# Redesigning a minibinder against an HNH nuclease domain-containing protein

The target was an HNH nuclease domain-containing protein from Coriobacteriales.

Target sequence: MIVPRYDWELDALLREQRKRNGHDRAFYNSARWRRLRARVLAEFHGESQYELGLEPSRYVPAETVHHVMHVDEYPGWALSEFALDADGNLIRNLIPLSHAAHDIAHGRFGKNVRAQAALTDEMW

Starting minibinder: NENDYDFEIEVNGVKLRFYRSDSSDKDFRFIVVMIKALMKMLENKEELSDEDIEEVKEQLQQAIDKLEKHYPDRSEDVELLLAMAEYYLKN

Modelled complex:
């Protein structure tokens, strides 16, 4: 059984960085994130996971690693491959996605500016 | 009275209701839900290694500490949740 750990120190750090900077770019540029992103991409063979689940299945390169538990809402999950969602269910938190699939995951155009900024930072 | 709660959880057949006077911010709700999830893992501890049991208990203690530190004015249902969590820590 996987037992994910919420990182309260990371939560406090990222909240402070966001309060100071207005965005999460420092996190997405960090060596810790870049290493984790690379490891997750390697684990999934660089393939976007959304298109693999389609019928018919399609092999599309991943261009980002998506946080199911958004960094701006749950900073303590930001470096965790697994998380507890808002209902307490165990989920895989970090999902390799294509740009198209990532746009689907964040919804359509018309999202507020904060949501679009978070999406842009995540693609880095 | 009973219709005015902000959110509800169920732990081991017991319904706990939380009101805006407890706290309406999402950090409170998330900590409460985390405590529930950790207790549920301990209900099924025969499916966990001894190492994982200790990890879950450590996280449960951290969540309890966080709740007590940041939310000192606690309702009866919050106190009941904490009492249930302490029981799982010891058993």
């Amino acid at each position: 059984m996987i037992v994910p750990r919420y990182d309260w120190e990371l939560d406090a750090l990222l909240r402070e960085q966001r309060k100071r900077n207005g965005h999460d770019r420092a996190f997405y540029n960090s060596a810790r994130w870049r290493r984790l992103r690379a490891r997750v991409l390697a684990e999934f063979h660089g393939e976007s996971q959304y298109e693999l689940g389609l019928e018919p299945s399609r092999y599309v390169p991943a261009e980002t690693v998506h946080h199911v538990m958004h960094v701006d809402e749950y900073p303590g999950w930001a470096l965790s491959e697994f998380a507890l969602d808002a209902d307490g269910n165990l989920i895989r938190n970090l999902i390799p996605l294509s740009h198209a699939a990532h746009d689907i995951a964040h919804g359509r155009f018309g999202k507020n500016v904060r949501a679009q900024a978070a999406l842009t930072d995540e693609m880095w | 009275n009973e219709n005015d709660y902000d959110f509800e959880i169920e732990v081991n057949g017991v319904k706990l209701r939380f009101y805006r006077s407890d706290s309406s911010d999402k950090d409170f709700r998330f900590i409460v839900v985390m405590i529930k999830a950790l207790m549920k893992m301990l209900e099924n501890k025969e499916e966990l290694s001894d190492e994982d049991i200790e990890e879950v208990k450590e996280q449960l203690q951290q969540a309890i500490d966080k709740l007590e530190k940041h939310y000192p004015d606690r309702s009866e249902d919050v106190e009941l949740l904490l009492a249930m969590a302490e029981y799982y820590l010891k058993n």

All structures and binding outcomes described here were computed predictions, not measurements.

## Candidate 1

With F30->M, D52->P and E55->D in the binder, computed binding went down, and the starting design remained the running best. In helix 1, F30 had nestled among target Y6, W8, Y74 and W77; methionine no longer reached W77. In helix 2, proline only grazed target V3, and the shorter D55 kept the salt bridge to target R5 but lost V3. Thinner packing at both sites may have been the cost.

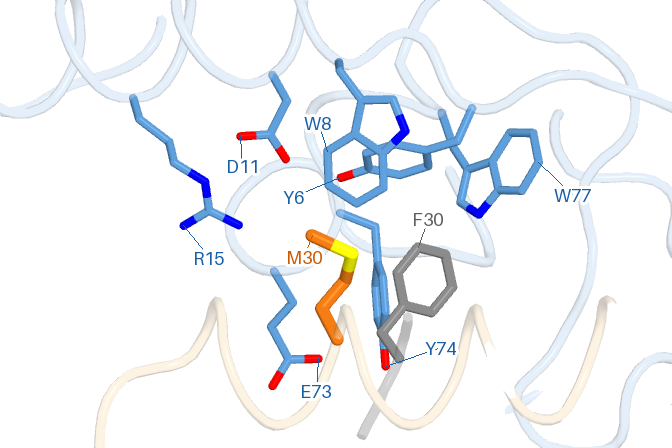
F30->M near target Y6, W8, Y74 and W77, with the old side chain gray, the new one orange and target residues blue. These views use one predicted model apiece and draw its polar contacts as dashes; only those that persist from model to model count as bonds in the text.

## Candidate 2

L38->F raised computed binding and became the running best. The helix 1 leucine had made no lasting target contact, whereas the larger ring reached target L84, probably burying more hydrophobic surface. Binder Q59 also gained a hydrogen bond to the backbone of target Y6, while binder Q62 lost one to target R5.

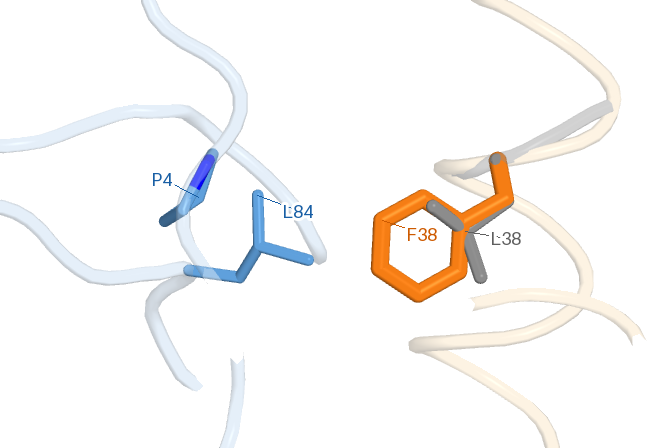
L38->F with target P4 and L84.

## Candidate 3

After K36->Y, computed binding stayed about level, and the substitution was not kept. The helix 1 lysine had donated a hydrogen bond to the backbone of target D87, and tyrosine found no steady partner. That bond apparently contributed little.

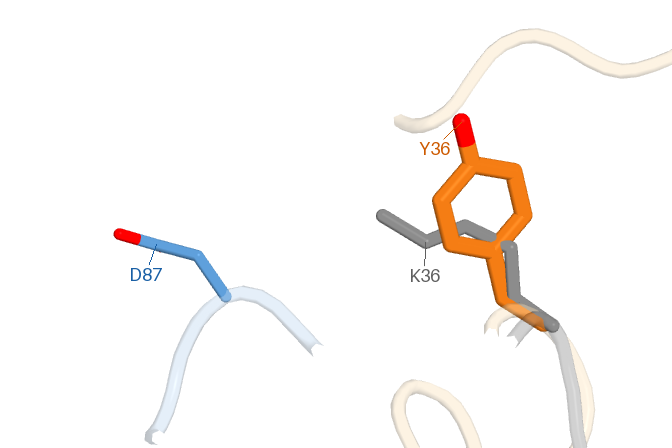
K36->Y beside target D87.

## Candidate 4

V11->Y, I31->T and V56->I sent computed binding sharply down and were discarded. The complex could not be placed reliably, so the new contacts were unknown. Previously, I31 in helix 1 had rested against target W8 and V56 in helix 2 against target V3, while V11 in strand 1 lay outside the interface. A polar threonine might have suited the tryptophan poorly, but a disturbed binder fold was also possible.

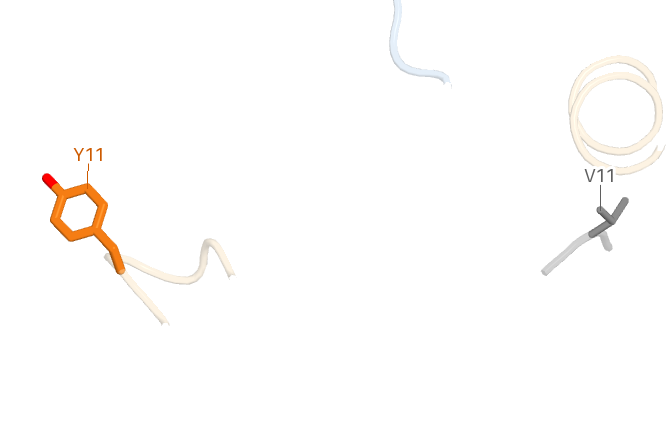
V11->Y laid onto the earlier design's pose, with no target residue near enough to draw.

## Candidate 5

Computed binding fell steeply with R29->I, F30->Q and Q62->M, leaving the running best unchanged. Binder R29 had only brushed target D87, Q62 had lain against target W8, and F30 had met target Y6, Y74 and W77. No dependable binding arrangement emerged. Putting a polar amide in that aromatic cluster was a plausible cause, though an unproven one.

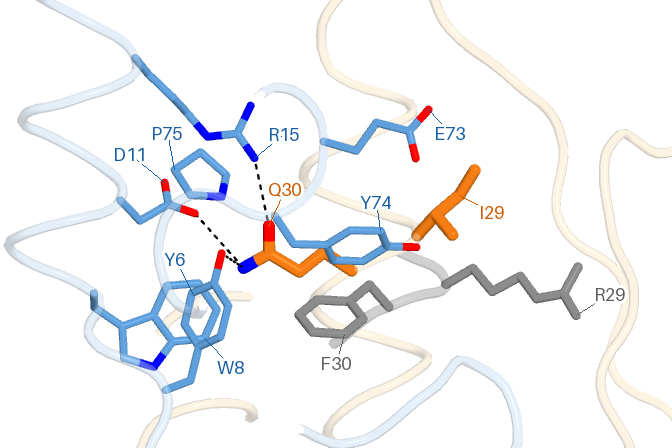
F30->Q and R29->I, with target residues including Y6, W8 and Y74.

## Candidate 6

The combination K26->R, F38->K and L48->I lowered computed binding greatly and was dropped. In helix 1, K26 had scarcely met target E73; arginine bonded to its backbone and touched target Y74, but approached the like-charged target R15. K38 traded the hydrophobic contact with target L84 for a hydrogen bond to the backbone of target P4. Loop residue 48 still touched target M1. Charge repulsion and the missing ring may have outweighed the new bonds.

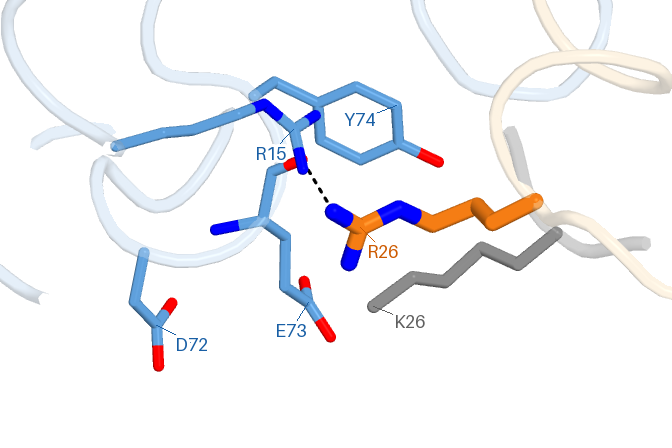
K26->R with target R15, D72, E73 and Y74.

## Candidate 7

M34->V, E55->F and E58->D produced a large drop in computed binding, and none was retained. M34 in helix 1 had contacted target Y6 and W8, both helix 2 glutamates had paired with target R5, and E55 had also touched target V3. The new complex was too uncertain to interpret, although valine has less reach than methionine and phenylalanine cannot form a salt bridge.

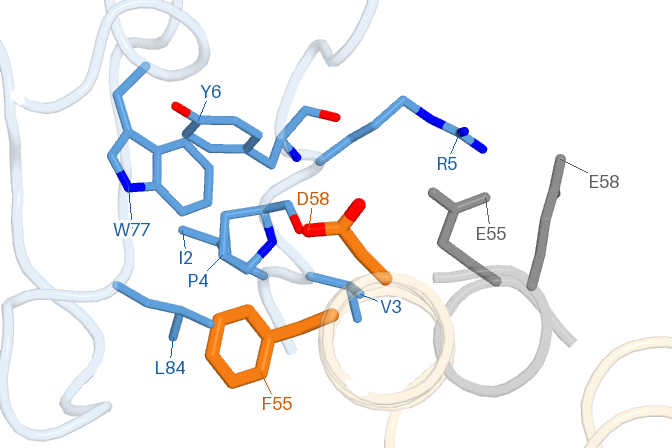
E55->F and E58->D laid onto the earlier design's pose, near target V3, P4 and R5.

## Candidate 8

Computed binding went far down with K26->N, D27->Q and M41->I, all in helix 1, so the running best stood. N26 lost the faint contact with target E73, and neutral Q27 merely skimmed target W8 and R15, where aspartate had formed a salt bridge with R15. I41 touched target M1, as methionine had. The lost charge pair was the clearest change, but its share of the decline was uncertain.

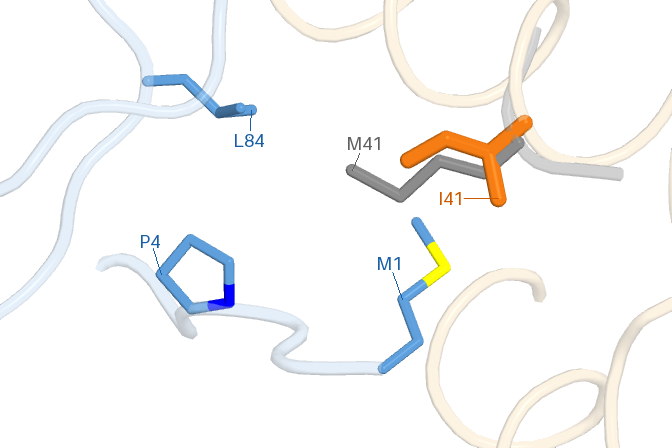
M41->I with target M1, P4 and L84.

## Candidate 9

On its own, M34->Q drove computed binding sharply down and was rejected. Methionine had fitted against target Y6 and W8, whereas glutamine made only glancing contact with them and target L84. Binder F30 picked up target W8, but binder Q59 lost its bond to the backbone of target Y6. Since the two side chains are similar in length, the result suggested that this aromatic patch needed a nonpolar partner.

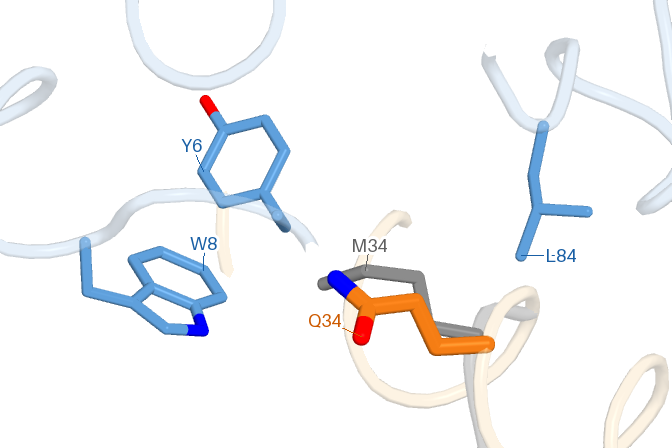
M34->Q with target Y6, W8 and L84.

## Candidate 10

V33->A, L48->D and D52->K brought computed binding down a long way and were not carried forward. The three binder positions still touched target D87, M1 and V3, respectively, but the binder shifted, bringing its F18, M34 and M41 against target A105, L84 and P4. A charged aspartate beside the target's methionine may have been unfavorable, though the contacts did not clearly explain the loss.

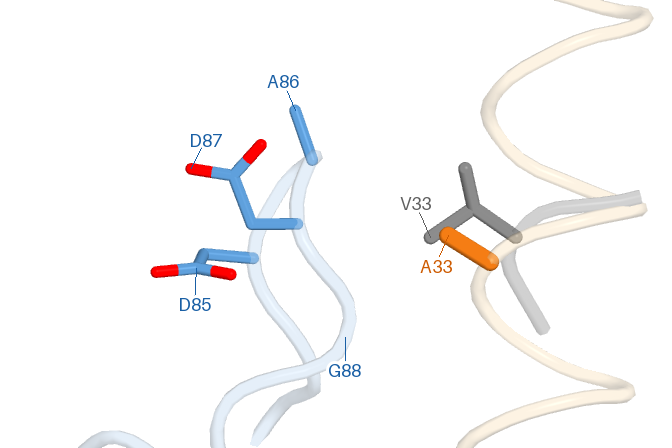
V33->A beside target D85, A86, D87 and G88.

## Candidate 11

A steep fall in computed binding followed A37->W, Q59->W and K66->L, and the running best held. A37 in helix 1 had sat against target L84 and G88. In helix 2, Q59 had touched target R5 and bonded to the backbone of target Y6, while K66 had lain along target W8. The model found no trustworthy placement, perhaps because tryptophans crowded sites that had fitted smaller residues.

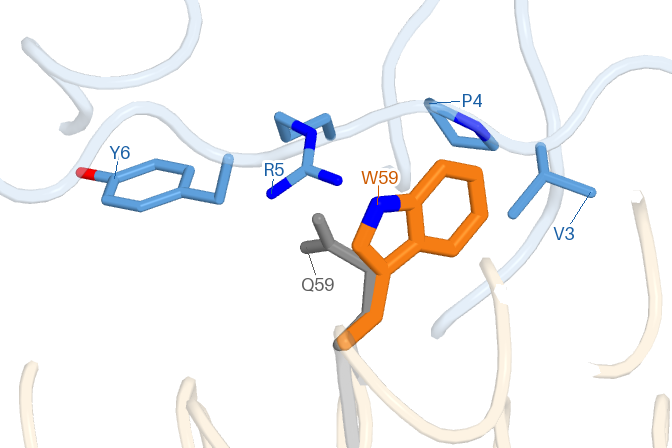
Q59->W laid onto the earlier design's pose, with target V3, P4, R5 and Y6.

## Candidate 12

With D27->A, M41->Y and V56->L, computed binding dropped heavily, and the candidate was set aside. Alanine removed the salt bridge to target R15. Y41 kept target M1, added target L84 and bonded to the backbone of target L90, while L56 still met target V3. Elsewhere, target W77 passed from binder F30 to M34, and binder V33 lost target D87. The bulkier residues may have unsettled the fit despite tyrosine's extra contacts.

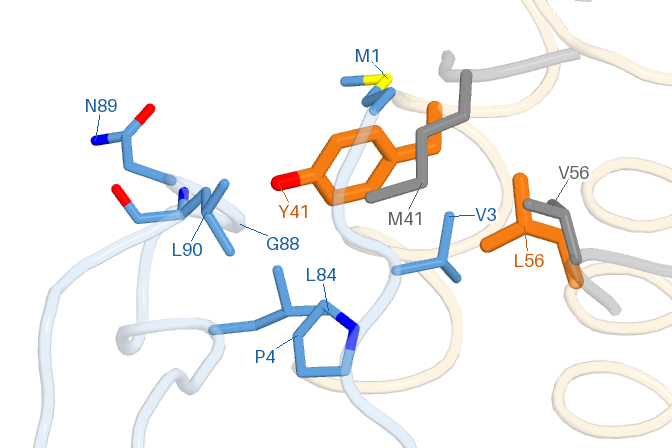
M41->Y and V56->L with target residues including M1, V3, L84 and L90.

## Candidate 13

With D6->L, K40->R and E58->I, computed binding went up, giving a new running best. Binder positions 6, in strand 1, and 40, in helix 1, had no steady target contact before or after, and I58 gave up the salt bridge to target R5. The contacts did not explain the gain, but that bridge was evidently dispensable.

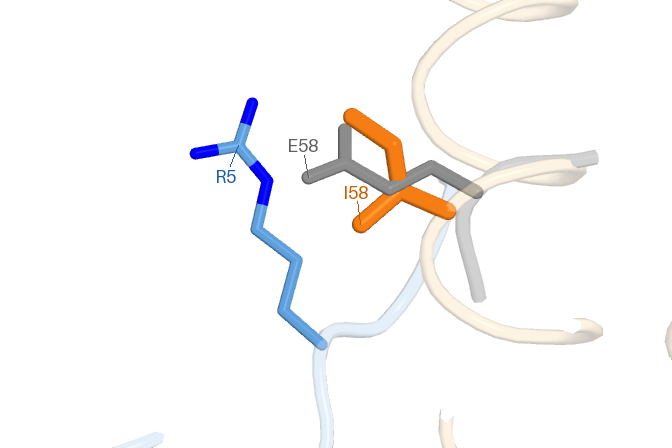
E58->I near target R5.

## Candidate 14

V33->T, K36->A and A37->G lifted computed binding, and all were carried into the running best. Along helix 1, T33 kept the contact with target D87, position 36 remained unengaged, and glycine only skimmed target L84 and G88, where alanine had pressed against L84. Binder R40 now bonded to the backbone of target D87 and G88, and binder F38 reached target P4.

Less bulk may have let the helix settle against this target loop, though no single substitution could be credited. The gain came although binder K26 and D27 lost salt bridges to target E73 and R15, and binder M41 left target M1.

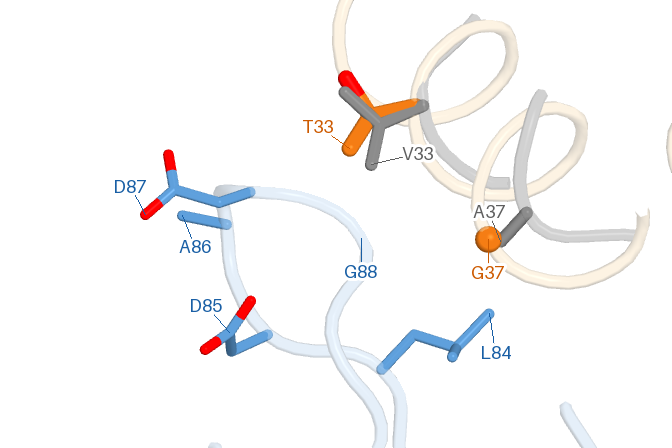
V33->T and A37->G along target L84, D85, A86, D87 and G88.

## Candidate 15

Computed binding plunged with I31->Y, R40->D and E55->W, which were not adopted. Y31 still contacted target W8. However, D40 could not donate arginine's hydrogen bonds to the backbone of target D87 and G88, and W55 leaned on target R5 without the salt bridge or the contact with target V3. These losses probably outweighed a new salt bridge between binder R29 and target D87.

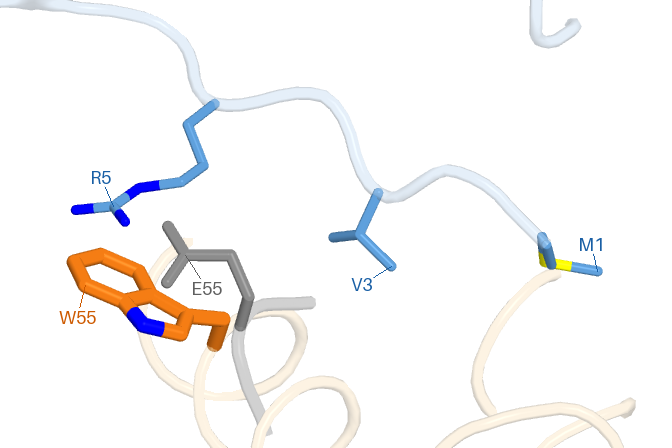
E55->W with target M1, V3 and R5.

## Candidate 16

F30->L, M34->L and Y88->F moved computed binding down, so the running best was retained. Both leucines kept their predecessors' partners, with L30 adding target W8 and L34 adding target W77. Binder position 88, in helix 3, stayed off the interface, while binder T33 and L48 lost target D87 and I2. Leucine may have matched the aromatic surface less well than a flat ring or flexible methionine.

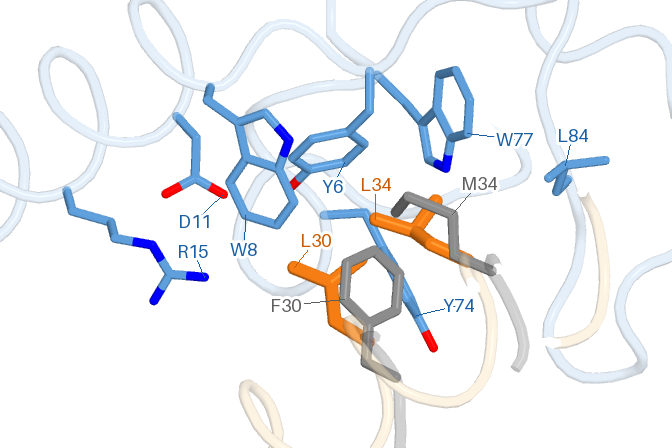
F30->L and M34->L with target residues including Y6, W8, Y74 and W77.

## The final design

Candidate 14 was the best overall, with computed binding far above the start and a confidently predicted interface. It carried D6->L, V33->T, K36->A, A37->G, L38->F, K40->R and E58->I.

Final sequence: NENDYLFEIEVNGVKLRFYRSDSSDKDFRFIVTMIAGFMRMLENKEELSDEDIEEVKIQLQQAIDKLEKHYPDRSEDVELLLAMAEYYLKN

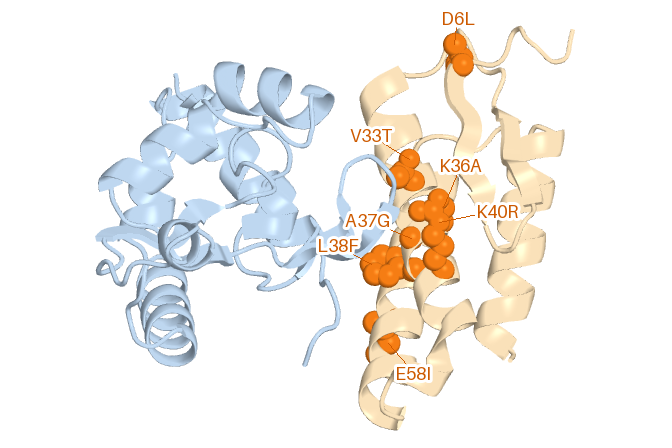
The final complex, with the target pale blue, the binder pale orange and side chains that differ from the start as orange spheres.

## What the predictions favored against this target

The predictions favored nonpolar binder side chains on the target's aromatic patch of Y6, W8 and Y74: F30, I31 and especially M34. They also favored F38 against target L84 and P4. Positions 34 and 38 had the firmest evidence, because single substitutions tested them.

Beside target D87 and G88, the best design had small residues at binder positions 33 and 37, with R40 donating backbone hydrogen bonds. Along the target's N-terminal stretch, binder M41, L48, D52 and V56 supplied packing, E55 paired with R5, and Q59 bonded to the backbone of Y6. Salt bridges from binder positions 26, 27 and 58 appeared dispensable.

The clearest thing to avoid was polar glutamine at binder position 34. Grouped substitutions also cautioned against replacing F30 or E55, putting charge at 38 or 48, an acid at 40, or bulky aromatics at 37, 41 and 59. Added contacts alone did not guarantee better predicted binding.